# Nanobody mutations against a Balneolaceae response regulator

The nanobody covered a patch of loops and helix ends on a Balneolaceae response regulator, where acidic side chains lay among hydrophobic ones. All structures and outcomes here came from prediction, not measurement, and real binding may differ.

Target sequence: MEIFIVEDDRVLQLMLKKMVERLGHHVSGTAINGSEATKEIITSTPDLLLMDIQLKDDIDGIQVVESVKKELDIPVIYITGNSDFKFQERANSFGYIDYLIKPISFETLTKSISKVNGIG

Starting nanobody: QVQLVESGGGSVQAGGSLRLSCAASGTTSRIKAYGWFRQAPGKEREGVAALLVIIGITYYADSVKGRFTVSLDNAKNTVYLQMNSLKPEDTALYYCAASFIPYKDLFPVSSYAYWGQGTQVTVSA

Modelled complex:
């Protein structure tokens, strides 16, 4: 799978990239803010998004997903430090595979990504 | 480049079943979606079923929902259309299509860049 990572903390972004590569997947790109993420995702059409919600600009990760899903159907796993139920309700309105609260382990990420491979 | 070859068409009485196959070759790892389309004489080509590869979600036109099933054997790069409870109205040339882009709407003809030659399905009363 080609996986796109949106994470504003560069240390965590690198850690996620290493976890994804350890699973045998490819990181197609990364972004640290919502406007960059939206543009790059629509251009590159990755297979899966690993999405933080709170980002550095005025565009949060849920708004990125909303914009992408106007044209494309790409599965999303949220990985966020935000446990506020209001954000999870907003995220759910546009659909996601999983909603993971930081910190996450390799095992947790592995289980979450395995949910994407449900070919019928 | 992707090549698609349909098979499994034929003649059947109303109420019968057929299974269409579509073998994909070439750069098949890039395929994000498959679609099945049909074109009856004098009509425009219409989408009947679609499958989004990465998550395995399937979509159906209302006219075939509950009767047709699309599935994918990813190891063989072959997509199937199981057609049950066939009606004379299902008579058409059936096409397999593939897309490298996971479009939100998979029923427009314009969502697909690669097409097979079609296989004829004829349903007699």

Numbering is sequential along each chain, not by an antibody scheme. Each mutant was made from, and compared with, the best design so far, called the working design.

## Aspartate in place of Lys32

Aspartate in place of Lys32 made the nanobody a far poorer predicted binder. This CDR1 lysine had formed a salt bridge with target Asp47, and the mutant had no reliable pose. Setting like charges together probably turned attraction into repulsion.

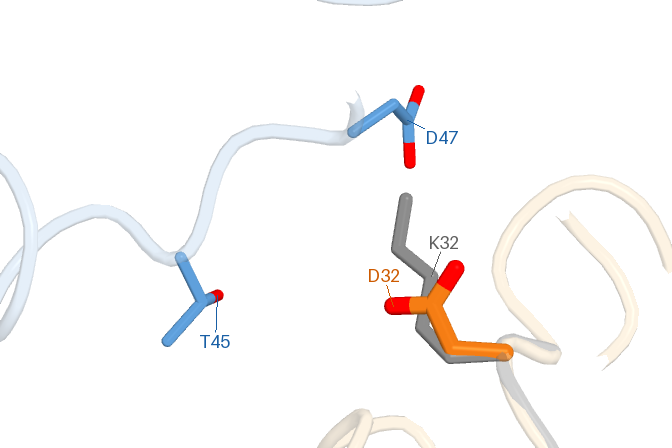
Aspartate (orange) in place of Lys32 (gray), overlaid on the earlier pose, with target Thr45 and Asp47 (blue). In every panel, a dashed line is a polar contact in that particular model; the text goes by what most predictions agree on, which may be fewer bonds.

## Arginine in place of Ile55

Per the model, arginine in place of Ile55 greatly enhanced recognition. The CDR2 isoleucine had rested against target Pro75. Arginine kept that contact and added a salt bridge to target Asp73, apparently suiting both neighbors with its long stem and charged tip. This became the working design.

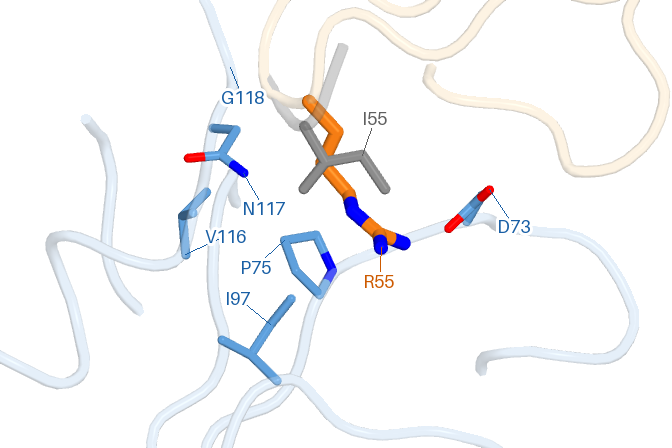
Arginine in place of Ile55, with target Asp73 and Pro75.

## Leucine in place of Arg55

In the modelled complex, the mutant with leucine in place of Arg55 bound less favorably. Leucine lay against target Pro75 and Ile97, and binder Ile54 gained contact with target Pro75 and Val116. The extra packing apparently could not repay the lost salt bridge, and arginine stayed.

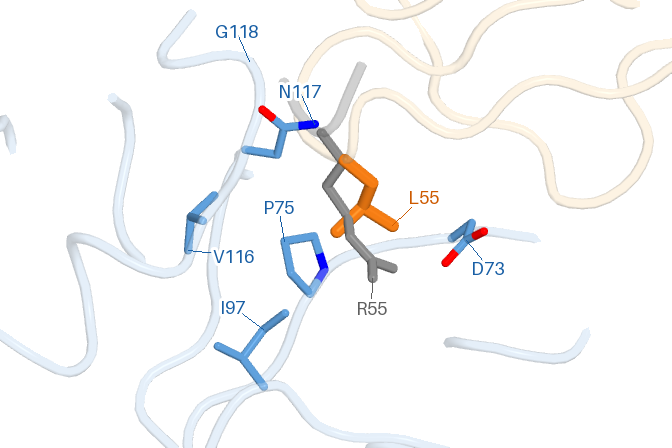
Leucine in place of Arg55, with target Asp73, Pro75 and Ile97.

## Leucine in place of Ile54, glutamate in place of Arg55

The mutant with leucine at 54 and glutamate at 55 was predicted to bind far less strongly, and found no dependable pose. Ile54 had packed against target Met1 and Asp47, while Arg55 had paired with target Asp73. Charge repulsion was a plausible cause, but neither mutation was tested alone.

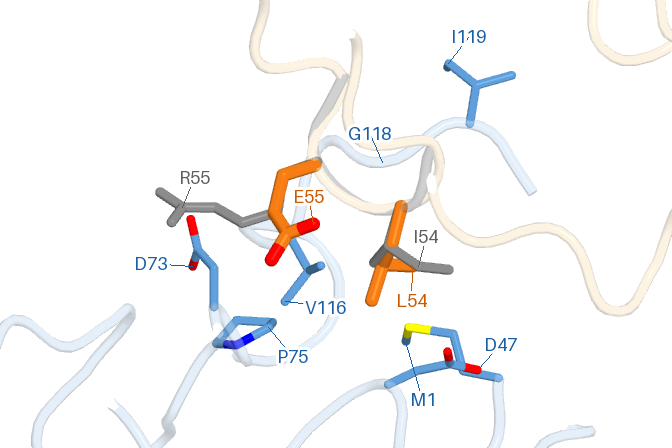
Leucine and glutamate in place of Ile54 and Arg55, overlaid on the earlier pose, with target Met1, Asp47 and Asp73.

## Serine in place of Ile54

Serine in place of Ile54 gave a much poorer predicted binder, with no trustworthy pose. Small, polar serine probably could not supply the hydrophobic bulk that isoleucine had set against target Met1 and Asp47.

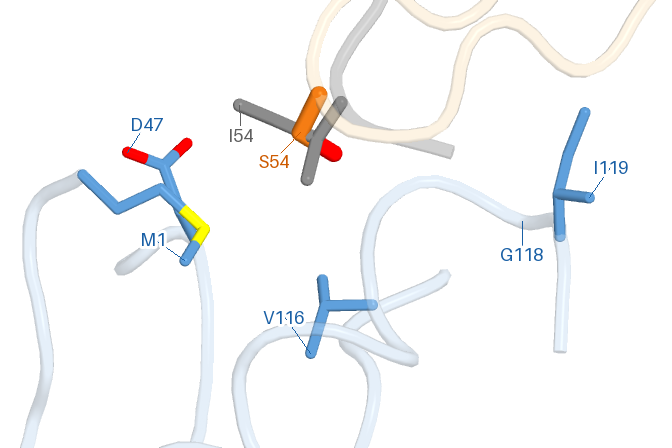
Serine in place of Ile54, with target Met1 and Asp47.

## Threonine in place of Ile54, histidine in place of Tyr103

Per the model, threonine at 54 with histidine at 103 severely impaired recognition, leaving the pose uncertain. Tyr103, in CDR3, had only grazed target Glu71, Leu72 and Asp73. The serine result suggested that losing Ile54's packing mattered, though histidine could have contributed.

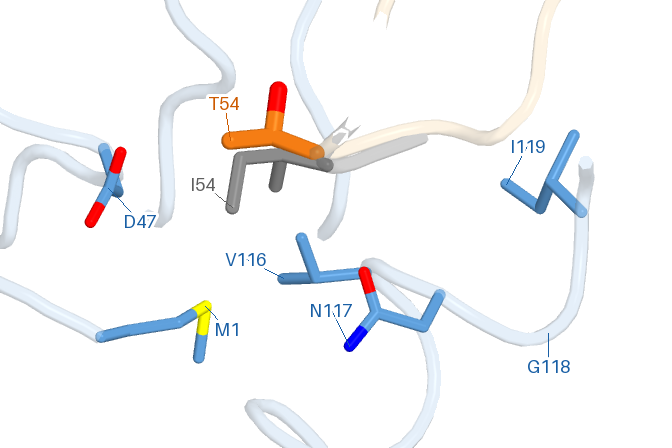
Threonine in place of Ile54, with target Met1 and Asp47.

## Histidine in place of Arg55

With histidine in place of Arg55, computed binding was far less favorable. Histidine touched target Asp73 and Pro75 but, being shorter and mostly uncharged, made no salt bridge. That loss probably hurt, although it did not explain why histidine fared worse than leucine.

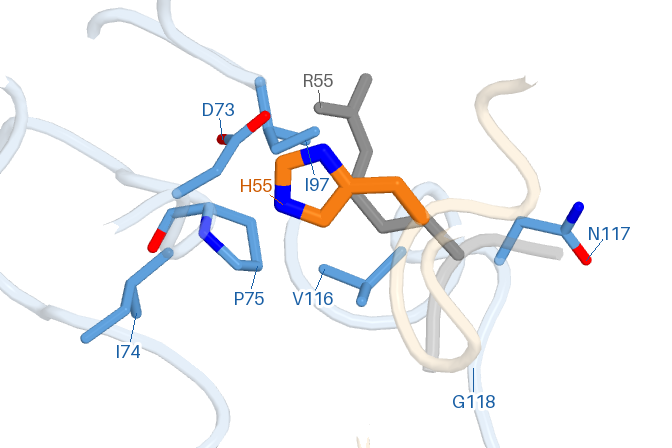
Histidine in place of Arg55, with target Asp73 and Pro75.

## Threonine in place of Lys104

The mutant with threonine in place of Lys104 was expected to bind about as strongly as the working design. The CDR3 lysine had packed against target Glu71 and Leu72, with a main-chain hydrogen bond to Glu71. Threonine kept that bond and traded the packing for hydrogen bonds to the backbone of target Lys69 and Leu72, while binder Pro102 lost contact with target Thr45. The changes apparently balanced, and lysine was retained.

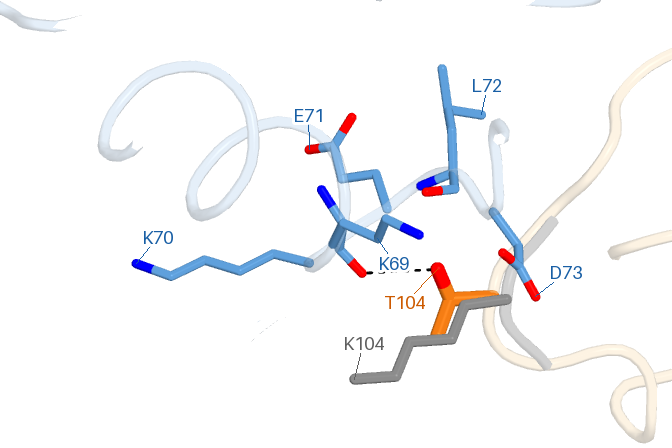
Threonine in place of Lys104, with target Lys69, Glu71 and Leu72.

## Phenylalanine in place of Lys32, tryptophan in place of Arg55

Phenylalanine at 32 with tryptophan at 55 made a far poorer predicted binder that could not be placed reliably. Neither aromatic residue could reproduce the salt bridges to target Asp47 and Asp73. This probably explained the result, without showing which loss cost more.

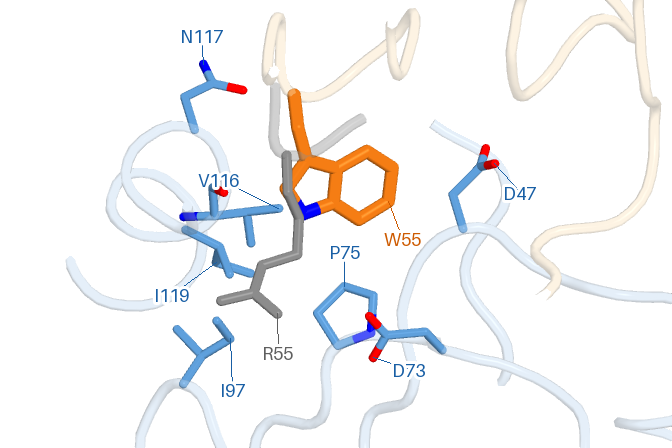
Tryptophan in place of Arg55, with target Asp73 and Pro75.

## Tryptophan in place of Lys104

Per the model, tryptophan in place of Lys104 sharply impaired recognition. It kept the main-chain bond to target Glu71, hydrogen-bonded to the backbone of target Lys69 and Leu72, and extended the packing to Lys69 and Asp73. However, binder Tyr59 lost its hydrogen bond to target Asp73. The bulky ring may have disturbed the fit, but the contacts did not fully explain so large a decline.

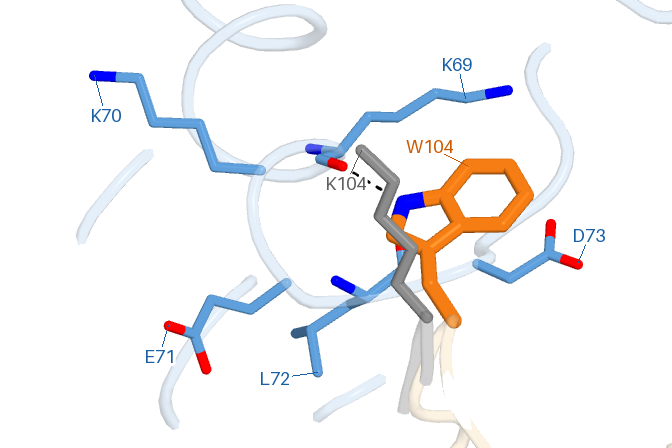
Tryptophan in place of Lys104, with target Lys69, Glu71, Leu72 and Asp73.

## Histidine in place of Leu52, isoleucine in place of Lys104

In the modelled complex, the mutant with histidine at 52 and isoleucine at 104 bound more favorably. Leu52, in CDR2, had simply leaned on target Asp73, whereas histidine also hydrogen-bonded to its backbone. Ile104 preserved lysine's contacts with target Glu71 and Leu72 and reached Asp73 too. Either could have helped, and both entered the working design.

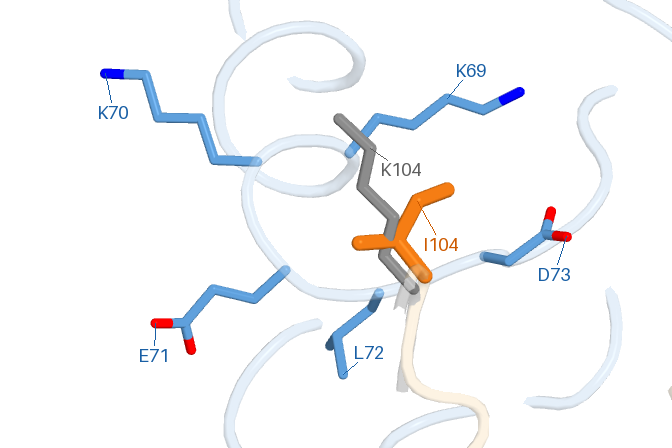
Isoleucine in place of Lys104, with target Glu71, Leu72 and Asp73.

## Asparagine in place of His52 and Arg55

The mutant with asparagine at both 52 and 55 was predicted to bind much less strongly and had no settled pose. Both original residues had engaged target Asp73. Short, neutral asparagine could not replace arginine's salt bridge, a likely cause, though the effect at 52 could not be separated.

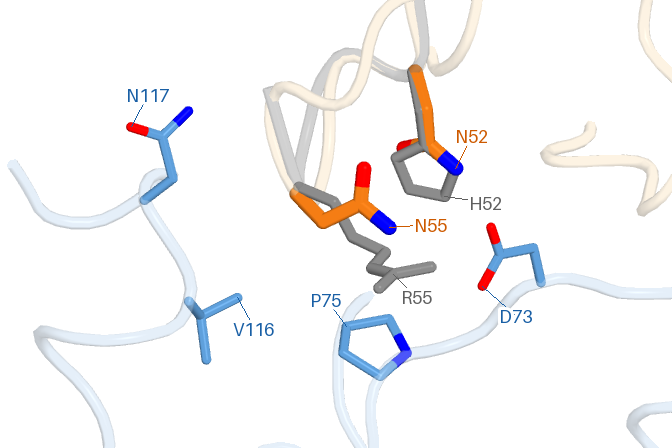
Asparagines in place of His52 and Arg55, overlaid on the earlier pose, with target Asp73 and Pro75.

## Valine in place of Ile57, lysine in place of Ile104

Valine at 57 with lysine restored at 104 made a better predicted binder. Neither isoleucine nor valine at 57, in CDR2, touched the target consistently. Lysine kept the contacts with target Glu71 and Leu72 but gave up the one with Asp73. Its charge might have suited this acidic loop, but the contacts did not explain the gain. Both mutations were carried forward.

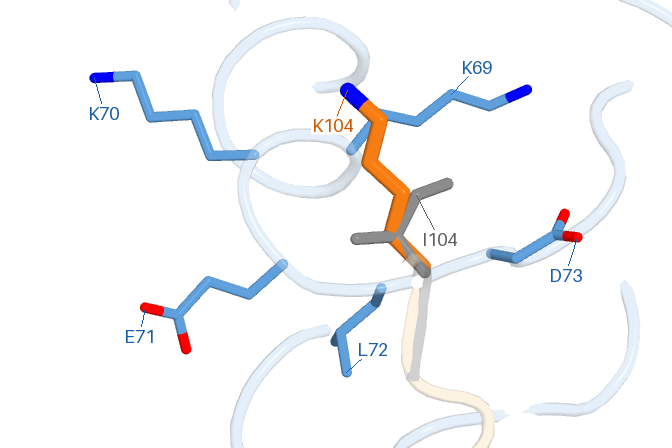
Lysine in place of Ile104, with target Glu71, Leu72 and Asp73.

## Methionine in place of Tyr59

Per the model, methionine in place of Tyr59 impaired recognition. This CDR2 tyrosine by now only brushed target Asp73, and methionine made no lasting contact. The ring may have supported the neighboring binder residues, and it was kept.

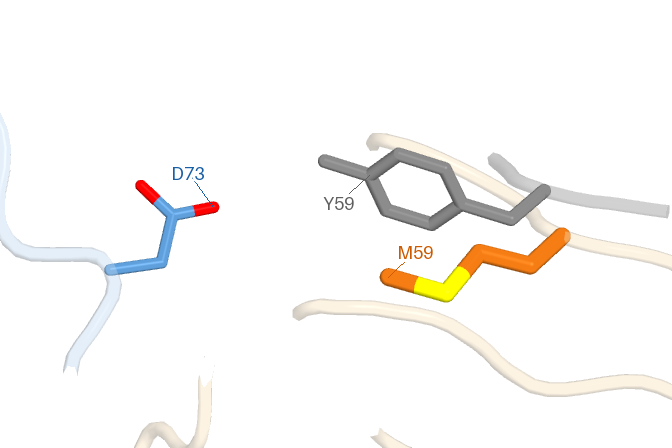
Methionine in place of Tyr59, with target Asp73.

## Arginine in place of Pro102, asparagine in place of Lys104

With arginine at 102 and asparagine at 104, computed binding was far less favorable and the pose unreliable. Pro102 had rested on target Thr45 and made a main-chain hydrogen bond with target Asp73, while Lys104 had bonded likewise to Glu71. Losing proline's rigidity may have loosened CDR3, though asparagine could have shared the blame.

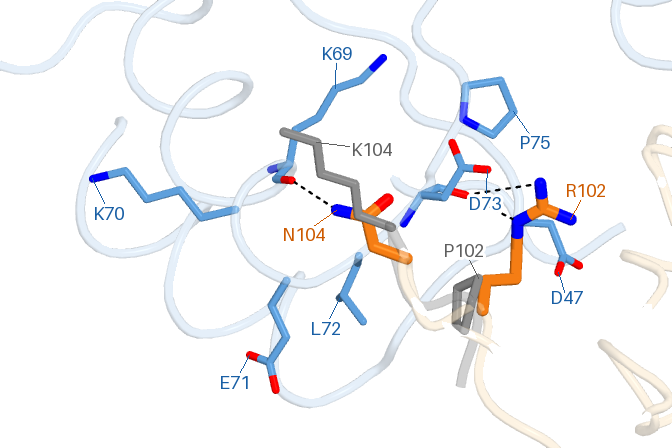
Arginine and asparagine in place of Pro102 and Lys104, overlaid on the earlier pose, with target Glu71 and Asp73.

## Leucine in place of Pro102, arginine in place of Tyr103

The mutant with leucine at 102 and arginine at 103 was expected to bind far less strongly, and no convincing pose emerged. It replaced both the proline that met target Thr45 and Asp73 and the lightly engaged tyrosine. Loop shape was again a plausible cause, but proline was never changed alone.

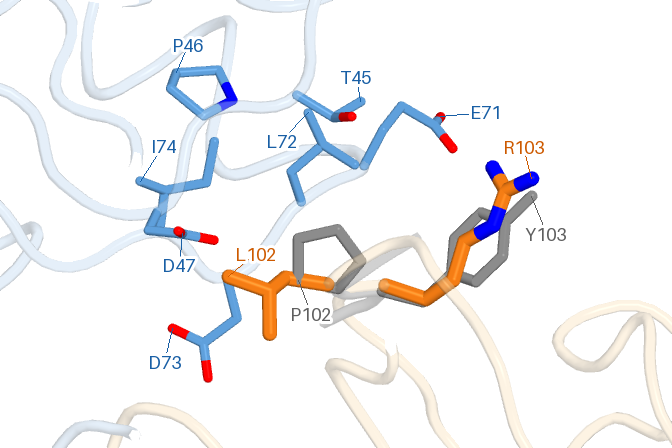
Leucine and arginine in place of Pro102 and Tyr103, with target Thr45, Glu71 and Asp73.

## The final design and the target's preferences

The best design carried histidine in place of Leu52, arginine in place of Ile55 and valine in place of Ile57. Its interface was modelled with confidence, and its predicted binding was far better than the starting nanobody's.

Final nanobody: QVQLVESGGGSVQAGGSLRLSCAASGTTSRIKAYGWFRQAPGKEREGVAALHVIRGVTYYADSVKGRFTVSLDNAKNTVYLQMNSLKPEDTALYYCAASFIPYKDLFPVSSYAYWGQGTQVTVSA

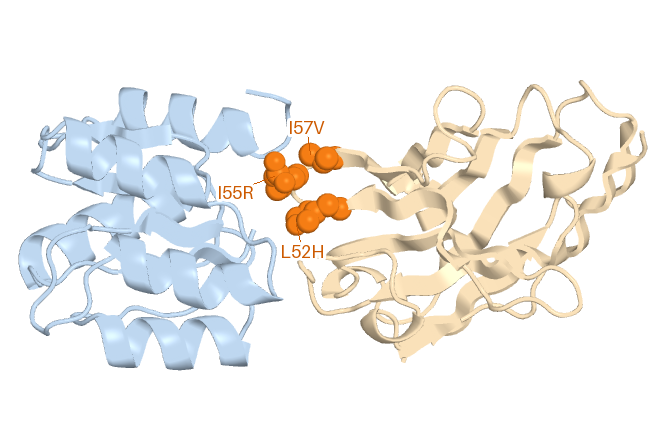
The final complex, with the target pale blue, the binder pale orange and side chains that differ from the start as orange spheres.

The predictions favored positive side chains facing the target's aspartates: Lys32 for Asp47, and Arg55 for Asp73, with its stem against Pro75. Between them they favored hydrophobic Ile54 against target Met1 and Asp47. His52 offered a hydrogen bond to the target's backbone at Asp73, although its benefit, like that of Val57, was never isolated.

In CDR3, the favored designs kept Pro102 and Lys104, whose main chains bonded to target Asp73 and Glu71. Position 104 also accepted threonine and, alongside His52, isoleucine. The predictions argued against an acidic residue at 32, losing arginine at 55, small polar residues at 54, tryptophan at 104 and methionine at 59, and, less certainly, against replacing Pro102.